Minibinder design against a Thermoprotei CopG family regulator

The starting design was an 86-residue helical minibinder that sat against a helical surface of its target, a CopG family transcriptional regulator from Thermoprotei.

Target sequence: MSSSKRFIPISEDIVLEAVKIAERDGIPLRDFIERVLSEVVRVMRFRSNVLDVLANADAVEDIRRVSGVLLPSNFVYKLLESVSEEDFKTLVEDVRKIASWYGVLAKVKRGPSVYEFKRVLSLWLPDMNVDVIDLGGRFKVVASSPNQPLRATLIARHVVEELAKSMDLKLSSLEFSKGLVSVVIEGGLIG

Starting design: HRRRRGRDDEEEERRFRRVLAEFGRLVELIVRAVRRGDDRRAMAFIRQILGLGDDDATRMREPFGASLLDPDEFRVFKRLHRRVLQ

In silico complex, binder last:
Amino acid sequence: MSSSKRFIPISEDIVLEAVKIAERDGIPLRDFIERVLSEVVRVMRFRSNVLDVLANADAVEDIRRVSGVLLPSNFVYKLLESVSEEDFKTLVEDVRKIASWYGVLAKVKRGPSVYEFKRVLSLWLPDMNVDVIDLGGRFKVVASSPNQPLRATLIARHVVEELAKSMDLKLSSLEFSKGLVSVVIEGGLIG
Amino acid sequence: HRRRRGRDDEEEERRFRRVLAEFGRLVELIVRAVRRGDDRRAMAFIRQILGLGDDDATRMREPFGASLLDPDEFRVFKRLHRRVLQ
Repeated sequence: MSSSKRFIPISEDIVLEAVKIAERDGIPLRDFIERVLSEVVRVMRFRSNVLDVLANADAVEDIRRVSGVLLPSNFVYKLLESVSEEDFKTLVEDVRKIASWYGVLAKVKRGPSVYEFKRVLSLWLPDMNVDVIDLGGRFKVVASSPNQPLRATLIARHVVEELAKSMDLKLSSLEFSKGLVSVVIEGGLIG
Repeated sequence: HRRRRGRDDEEEERRFRRVLAEFGRLVELIVRAVRRGDDRRAMAFIRQILGLGDDDATRMREPFGASLLDPDEFRVFKRLHRRVLQ
């Protein structure tokens, strides 16, 4: 292996786009490509699907698009407990609407699939662990957080419901209790 | 807080769902128009999406559909969106 380099044919259209990116960043094309491949390989050592990594690349931008902010969960929990019952109902309606708008965009962006739903829930509910269970012809999606207080869970249950509805997923049941939201999605919309 | 009973809530919900559907359609059309370089159509669709109401989705800094664009397409979209606003 005298050169320790290999030549790989790549579509001219792809190379031309890569040239434009490299020139915009002020770096040689070879360095740009090698940096990109190095980072992808590094991430793929711990992940089996590079598309999942790339799908989350714009998560911060998605937060900005819903006028969201990143706050510690305990701070949010304390605020929710201090809010009157009437104002809490208003907050729930506001969050429900924003979640509905985001669900439409998620459907348009990536299609109405259970795995896209899991990704969206993980973005919206970073304080919860989201699991998908295949029940044969339907899917159970469970969001859980042992330390989440009831008011935060009430918000989460509305977020889960509105995202499922606005993504056109067939939601057949929804159950919740403190720190737990569970839904069943009918059909085989994996992707 | 005096709310009319379930019928008003159901009609409000149906109206909201219709606006959501129109929003999704317009986002898809904007993305397609920007990708084709059809600035006139893209600006027309951007105007329509901004006229849907005063909720957070129509006031987002950029429609989420723009995230489907490469950086050059997104730069075009931002320019057109700015021109529609003023």

The binder's first helix laid Phe16, Val19, Leu20 and Phe23 around target Trp101, which Ala57 and Met60 also reached from the third helix. Binder Glu13 and Arg17 formed salt bridges with target Arg96 and Glu162, respectively. Elsewhere, binder Leu68 rested against target Lys109, and binder Pro71 against target Arg24. All structures and outcomes here are model predictions, and none has been tested by experiment.

1. Asp55Glu, in the binder's third helix, ranked better than the starting design. Neither acid held a lasting contact with the target, but the neighbouring binder Asp56 now lay against target Trp101, and binder Glu13 was no longer close to the like charge of target Glu162. Glutamate suits a helix better than aspartate does, so the benefit may have come from steadying this segment. The design became the current lead.

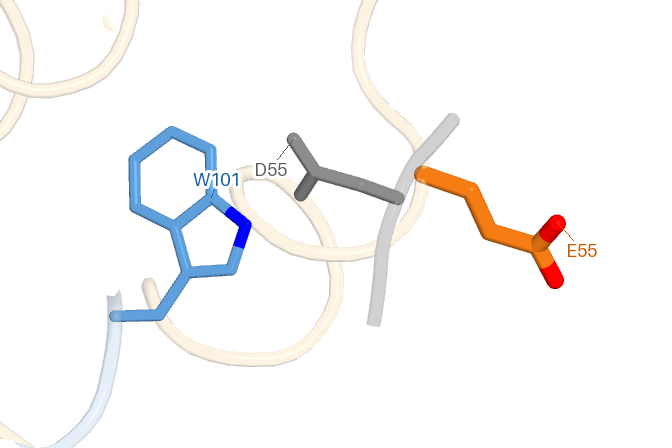
Asp55Glu, with the old side chain in gray, the new one in orange and target Trp101 in blue. The close-ups each come from a single predicted structure, whose polar contacts are dashed; the discussion ignores those that don't recur across predictions.

2. With Asp56Glu, the same swap one position along, the design was a far poorer predicted binder than the current lead. The aspartate had touched target Trp101, whereas the glutamate version could not be placed reliably on the target. An extra methylene may have been hard to fit beside the indole ring, though there was no dependable structure to show this. Binder Asp56 was kept.

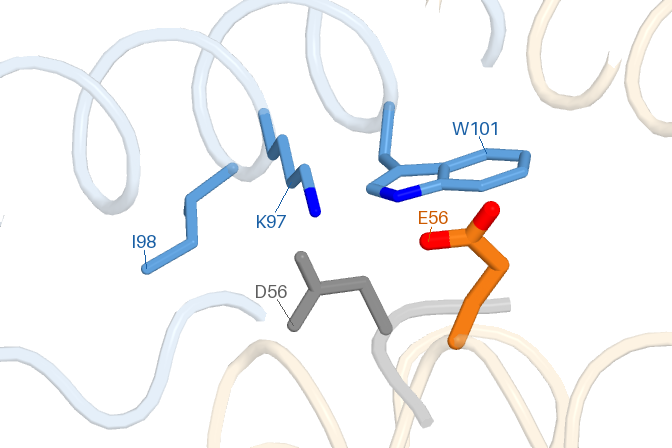
Asp56Glu laid onto the earlier design's pose, with target Lys97, Ile98 and Trp101.

3. The third-helix swap Ser67Glu ranked worse and was dropped. Serine had made a hydrogen bond to target Arg65. Glutamate formed salt bridges with target Arg65 and Lys109, but it also came near target Asp58 and Asp62. On this patch of mixed charge, repulsion and the cost of shedding water probably outweighed the new pairings.

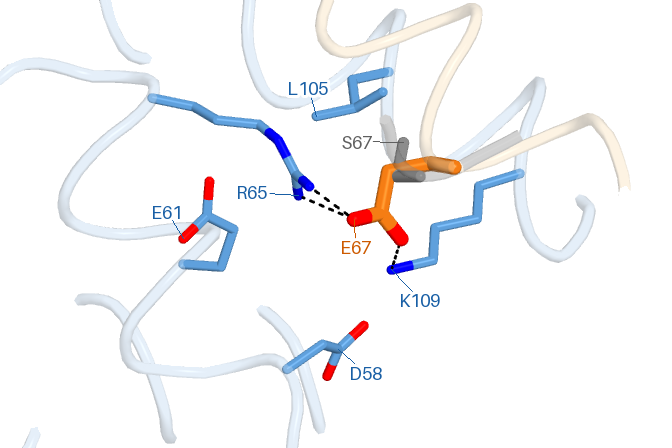
Ser67Glu among target Asp58, Glu61, Arg65, Leu105 and Lys109.

4. The design with Gly51Ala, in the second helix, was predicted to bind far more tightly. Neither residue engaged the target, yet the interface rearranged: binder Phe64 settled against target Trp101 and Val104, while binder Phe16 left target Trp101 and binder Phe23 left target Val104. Binder Glu13 also returned to the vicinity of target Glu162. Alanine favors a helix much more than glycine does, and may have firmed up the fold that presented binder Phe64. The current lead now carried Gly51Ala/Asp55Glu.

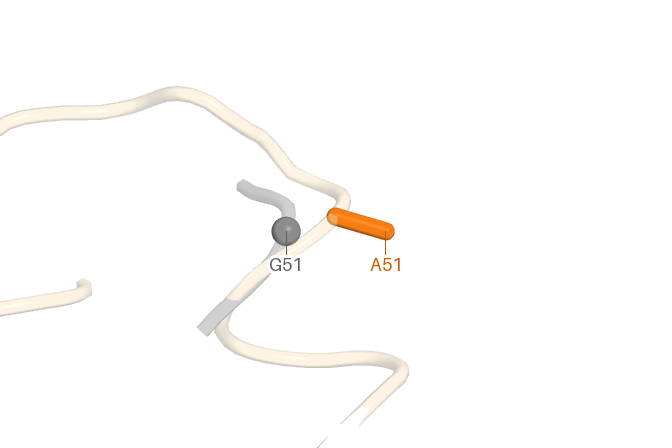
Gly51Ala, with the old binder laid onto the new pose and no target residue near enough to draw.

5. His81Arg, in the fourth helix, ranked far worse than the current lead. The position had no consistent target contact before or after the swap. Even so, binder Phe64 came away from target Trp101 and Val104, while binder Phe16 regained target Trp101 and binder Phe23 met target Val104 and Leu105. This largely reversed the previous rearrangement, although the contacts did not reveal why. The histidine stayed.

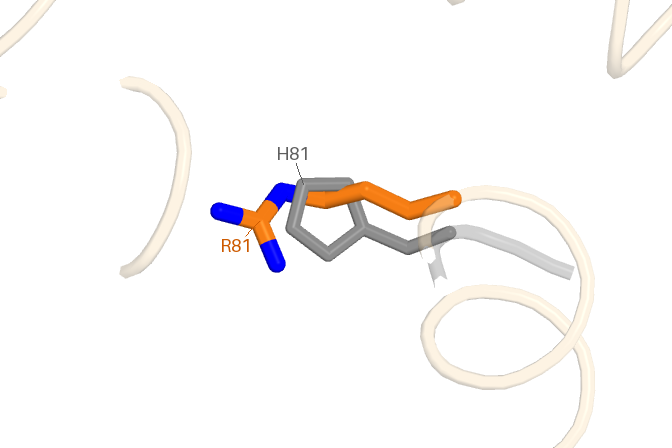
His81Arg, with no target residue within drawing range.

6. Ala66Gly made a much poorer predicted binder and was set aside. The alanine, in the third helix, had leaned on target Arg65, which glycine only grazed. Binder Met60 also lost target Val66, binder Phe64 lost target Val104, and binder Ser67 gave up a hydrogen bond to target Asp62. Removing the methyl group probably cost both a direct contact and some stiffness in a helix that carried much of the interface.

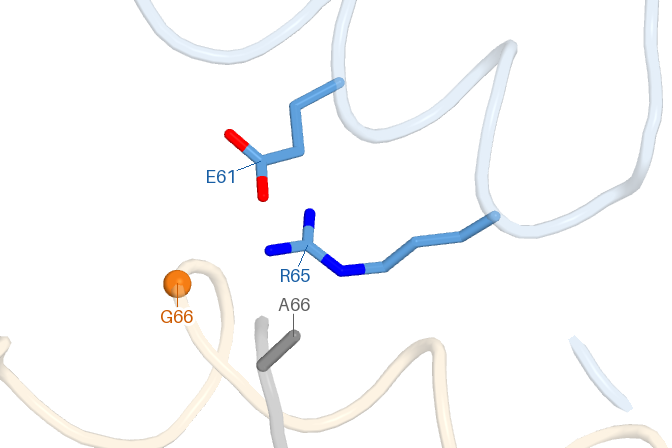
Ala66Gly beside target Glu61 and Arg65.

7. After Met60Gln, also in the third helix, the design was predicted to bind far more weakly. Methionine had lain against target Val66 and Trp101, but glutamine found no stable partner. Binder Asp56 lost target Trp101 and binder Phe64 lost target Val104 and Leu105, although binder Phe23 picked up target Val104. A polar amide seemed a poor match for this greasy spot despite its similar length, and methionine was retained.

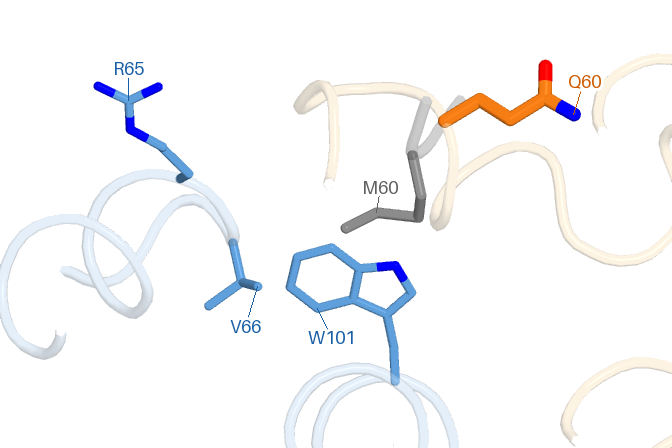
Met60Gln with target Arg65, Val66 and Trp101.

8. Phe64Tyr added a hydroxyl to a third-helix ring and ranked far worse. Phenylalanine had spanned target Trp101, Val104 and Leu105, of which tyrosine kept only Leu105. Binder Ser67 lost its hydrogen bonds to target Asp62 and Lys109, and fresh contacts from binder Phe16 and Phe23 did not compensate. The hydroxyl was probably too polar or too bulky for the site, and the swap was not kept.

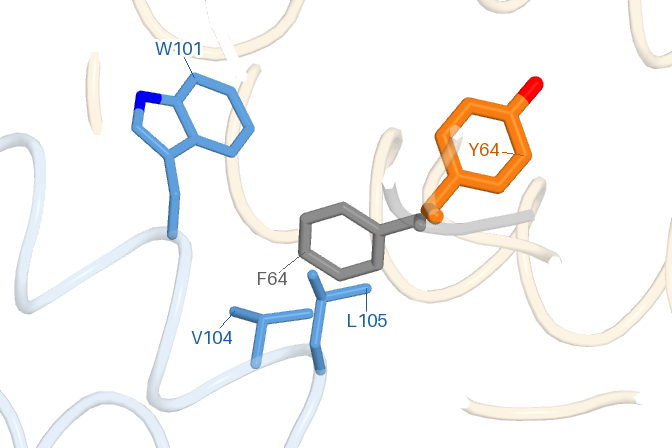
Phe64Tyr with target Trp101, Val104 and Leu105.

9. On the first helix, Glu13Leu gave a far poorer predicted binder. Glutamate had paired with target Arg96 while sitting near the like charge of target Glu162. With leucine, no trustworthy bound arrangement emerged. The salt bridge may have been worth more than any relief from repulsion, and the glutamate remained.

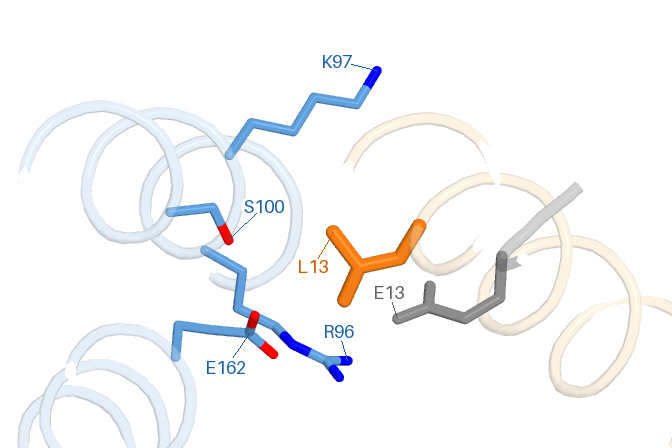
Glu13Leu with target Arg96, Lys97, Ser100 and Glu162.

10. The Val19Ile design, also altered in the first helix, was predicted to bind more tightly. Both side chains only brushed target Trp101, so the contacts did not account for the gain. Isoleucine is a little larger and more at home in a helix, which may have helped the binder's own packing. The swap joined Gly51Ala/Asp55Glu in the current lead.

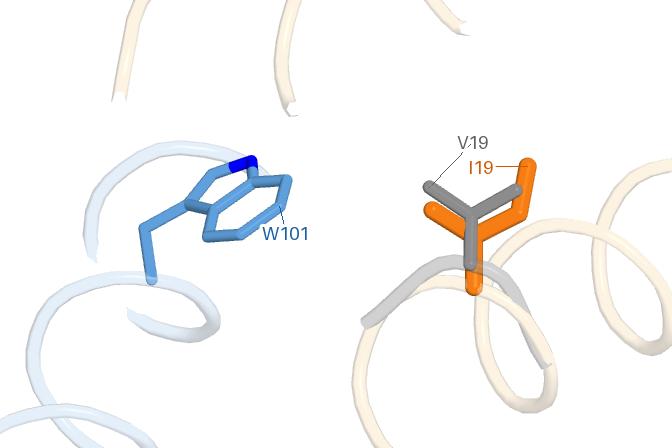
Val19Ile near target Trp101.

11. Arg17Lys left the ranking about the same. Like arginine, lysine reached from the first helix to form a salt bridge with target Glu162 and stayed near target Arg96. It lost both the packing against target Lys165 and the closeness to that residue's positive charge, changes that may have offset each other. The current lead kept its arginine.

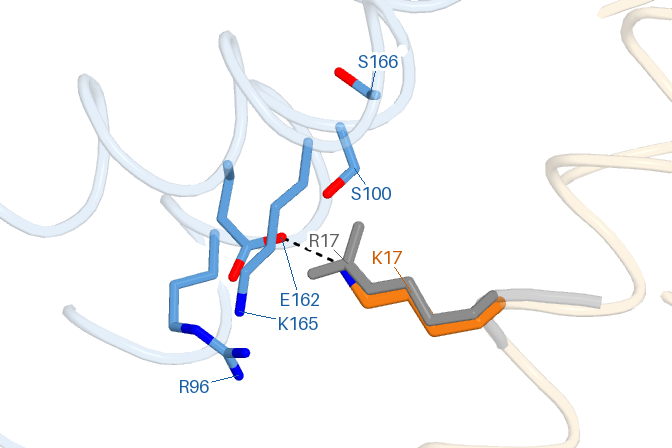
Arg17Lys among target Arg96, Ser100, Glu162, Lys165 and Ser166.

12. Met60Ile ranked far worse and was discarded. Isoleucine still touched target Trp101, but met target Leu105 in place of Val66. Binder Phe64 lost target Trp101 and Val104, which binder Phe16 and Phe23 respectively picked up, and binder Ser67 stopped resting on target Arg65. Together with the glutamine result, this suggested that the position needed methionine's unbranched reach as well as its hydrophobicity.

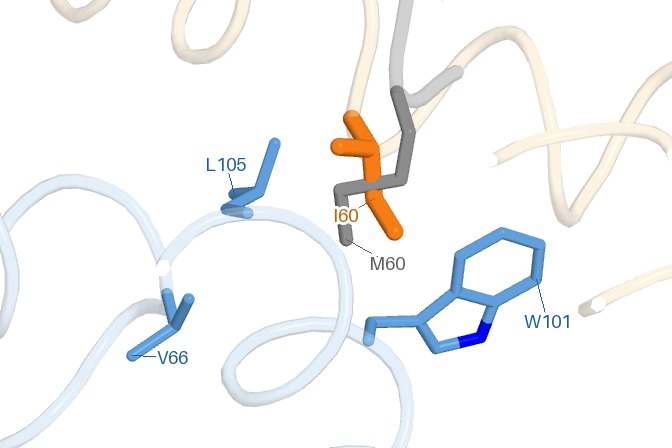
Met60Ile with target Val66, Trp101 and Leu105.

13. With Phe16Met in the first helix, the design was predicted to bind more weakly. The ring had lain along target Lys97 and Ser100, which methionine hardly reached, and a backbone hydrogen bond between binder Ser67 and target Lys109 disappeared. A broad, rigid ring probably covered this surface better than a flexible chain, and phenylalanine was kept.

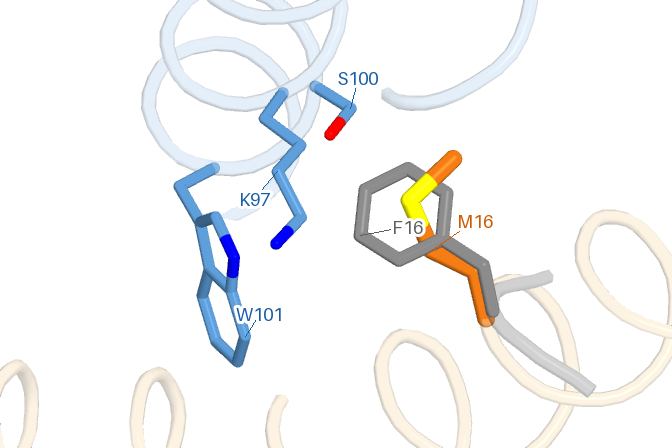
Phe16Met beside target Lys97, Ser100 and Trp101.

14. Phe64Val produced a far poorer predicted binder. Where the ring had pressed on target Trp101, Val104 and Leu105, valine made only glancing contact with Leu105. Though hydrophobic, it was apparently too short to cover the patch. The current lead was unchanged.

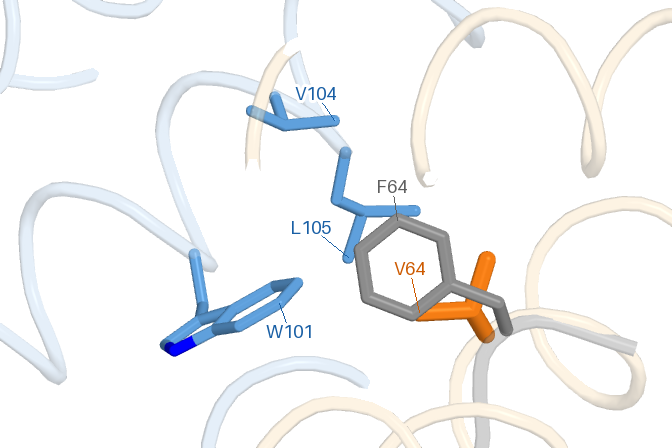
Phe64Val alongside target Trp101, Val104 and Leu105.

15. Leu68Arg, in the third helix, ranked much worse and was not carried forward. Leucine had nestled against target Leu105, Val108 and Lys109, while the placement of the arginine design was too uncertain to read. A positive charge would plausibly be unwelcome among aliphatic side chains and beside a lysine.

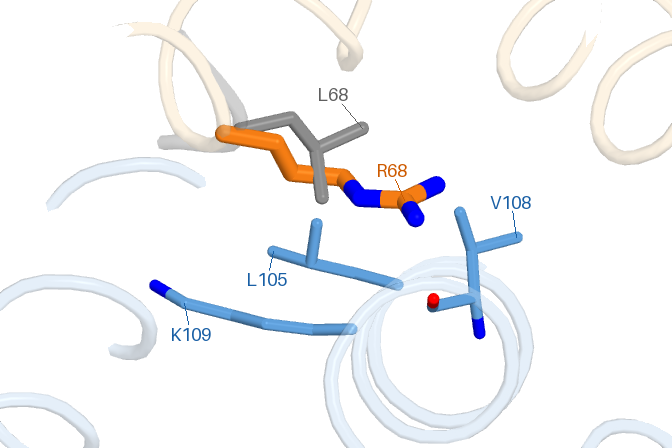
Leu68Arg laid onto the earlier design's pose, with target Leu105, Val108 and Lys109.

16. The design with Pro71Trp, in the fourth helix, was predicted to bind far more weakly. Proline had touched target Arg24. Tryptophan instead lay on target Leu105, Val108 and Lys109, and the binder shifted on the target. Binder Met60 lost target Val66, and binder Phe64 lost target Trp101 and Val104. The large ring seemed to win its contacts at the expense of the central ones, and proline stayed.

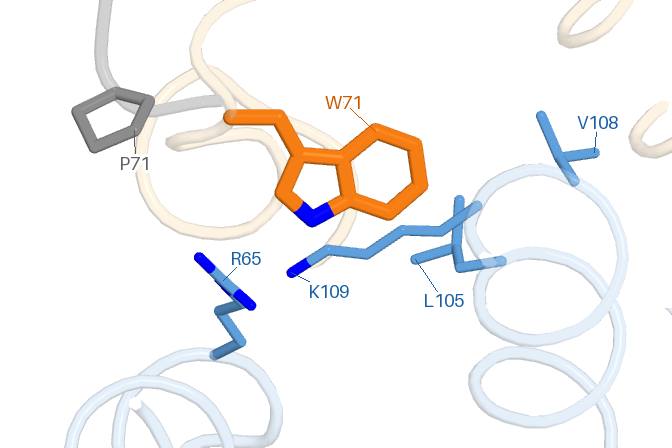
Pro71Trp, with the old binder laid onto the new pose, and target Arg65, Leu105, Val108 and Lys109.

17. Phe64Ala ranked far worse than the current lead and was dropped. Alanine touched target Leu105 but not Trp101 or Val104. Binder Met60 lost target Val66, and binder Ser67 lost target Leu105 and a hydrogen bond to target Lys109, although binder Phe16 regained target Trp101. As with valine, a small side chain appeared unable to stand in for the ring.

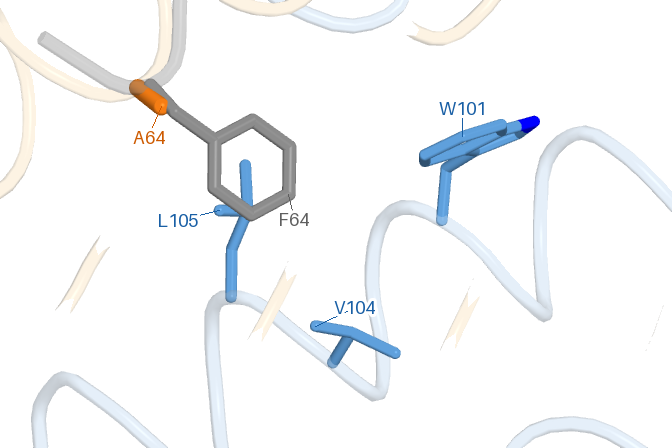
Phe64Ala near target Trp101, Val104 and Leu105.

The best design overall was Val19Ile/Gly51Ala/Asp55Glu. It ranked far better than the start, and its interface was predicted with confidence.

Final design: HRRRRGRDDEEEERRFRRILAEFGRLVELIVRAVRRGDDRRAMAFIRQILALGDEDATRMREPFGASLLDPDEFRVFKRLHRRVLQ

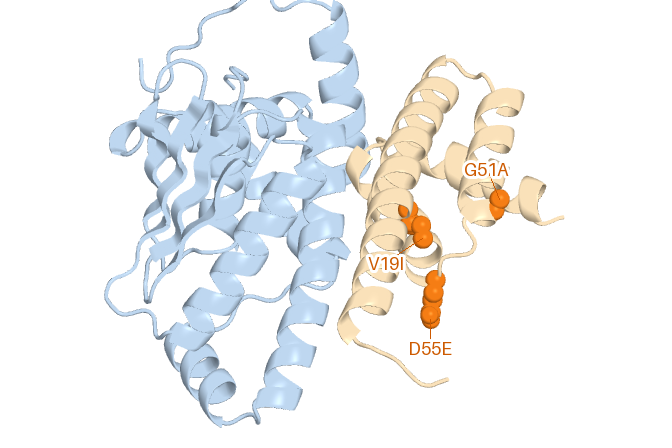
The whole final complex, with the target in pale blue, the binder in pale orange and the Val19Ile/Gly51Ala/Asp55Glu side chains as orange spheres.

The predictions favored a binder that covered the target's hydrophobic patch of Val66, Trp101, Val104, Leu105 and Val108 with closely fitted side chains. On the binder, that meant a long, unbranched methionine at 60, a plain phenyl ring at 64 and a nonpolar leucine at 68, supported by an aromatic ring at 16 and a short aspartate at 56. Binder Leu20, Phe23 and Ala57 also lay on this patch but were never varied. At the polar edges, the models favored an acid at binder position 13 facing target Arg96, either arginine or lysine at 17 facing target Glu162, and a small, neutral hydrogen bonder at 67.

The predicted gains all came from modest, helix-friendly swaps at positions with little or no target contact, though His81Arg showed that such positions were not always free to change. The predictions argued against adding polarity or charge to the hydrophobic contacts, shrinking or branching those side chains, and giving the binder an acid at 67, glycine at 66 or a bulky ring at 71. Many of the poorest designs had lost the contact of binder Phe64 with target Val104, and often with target Trp101 too, so the predictions favored keeping that ring seated.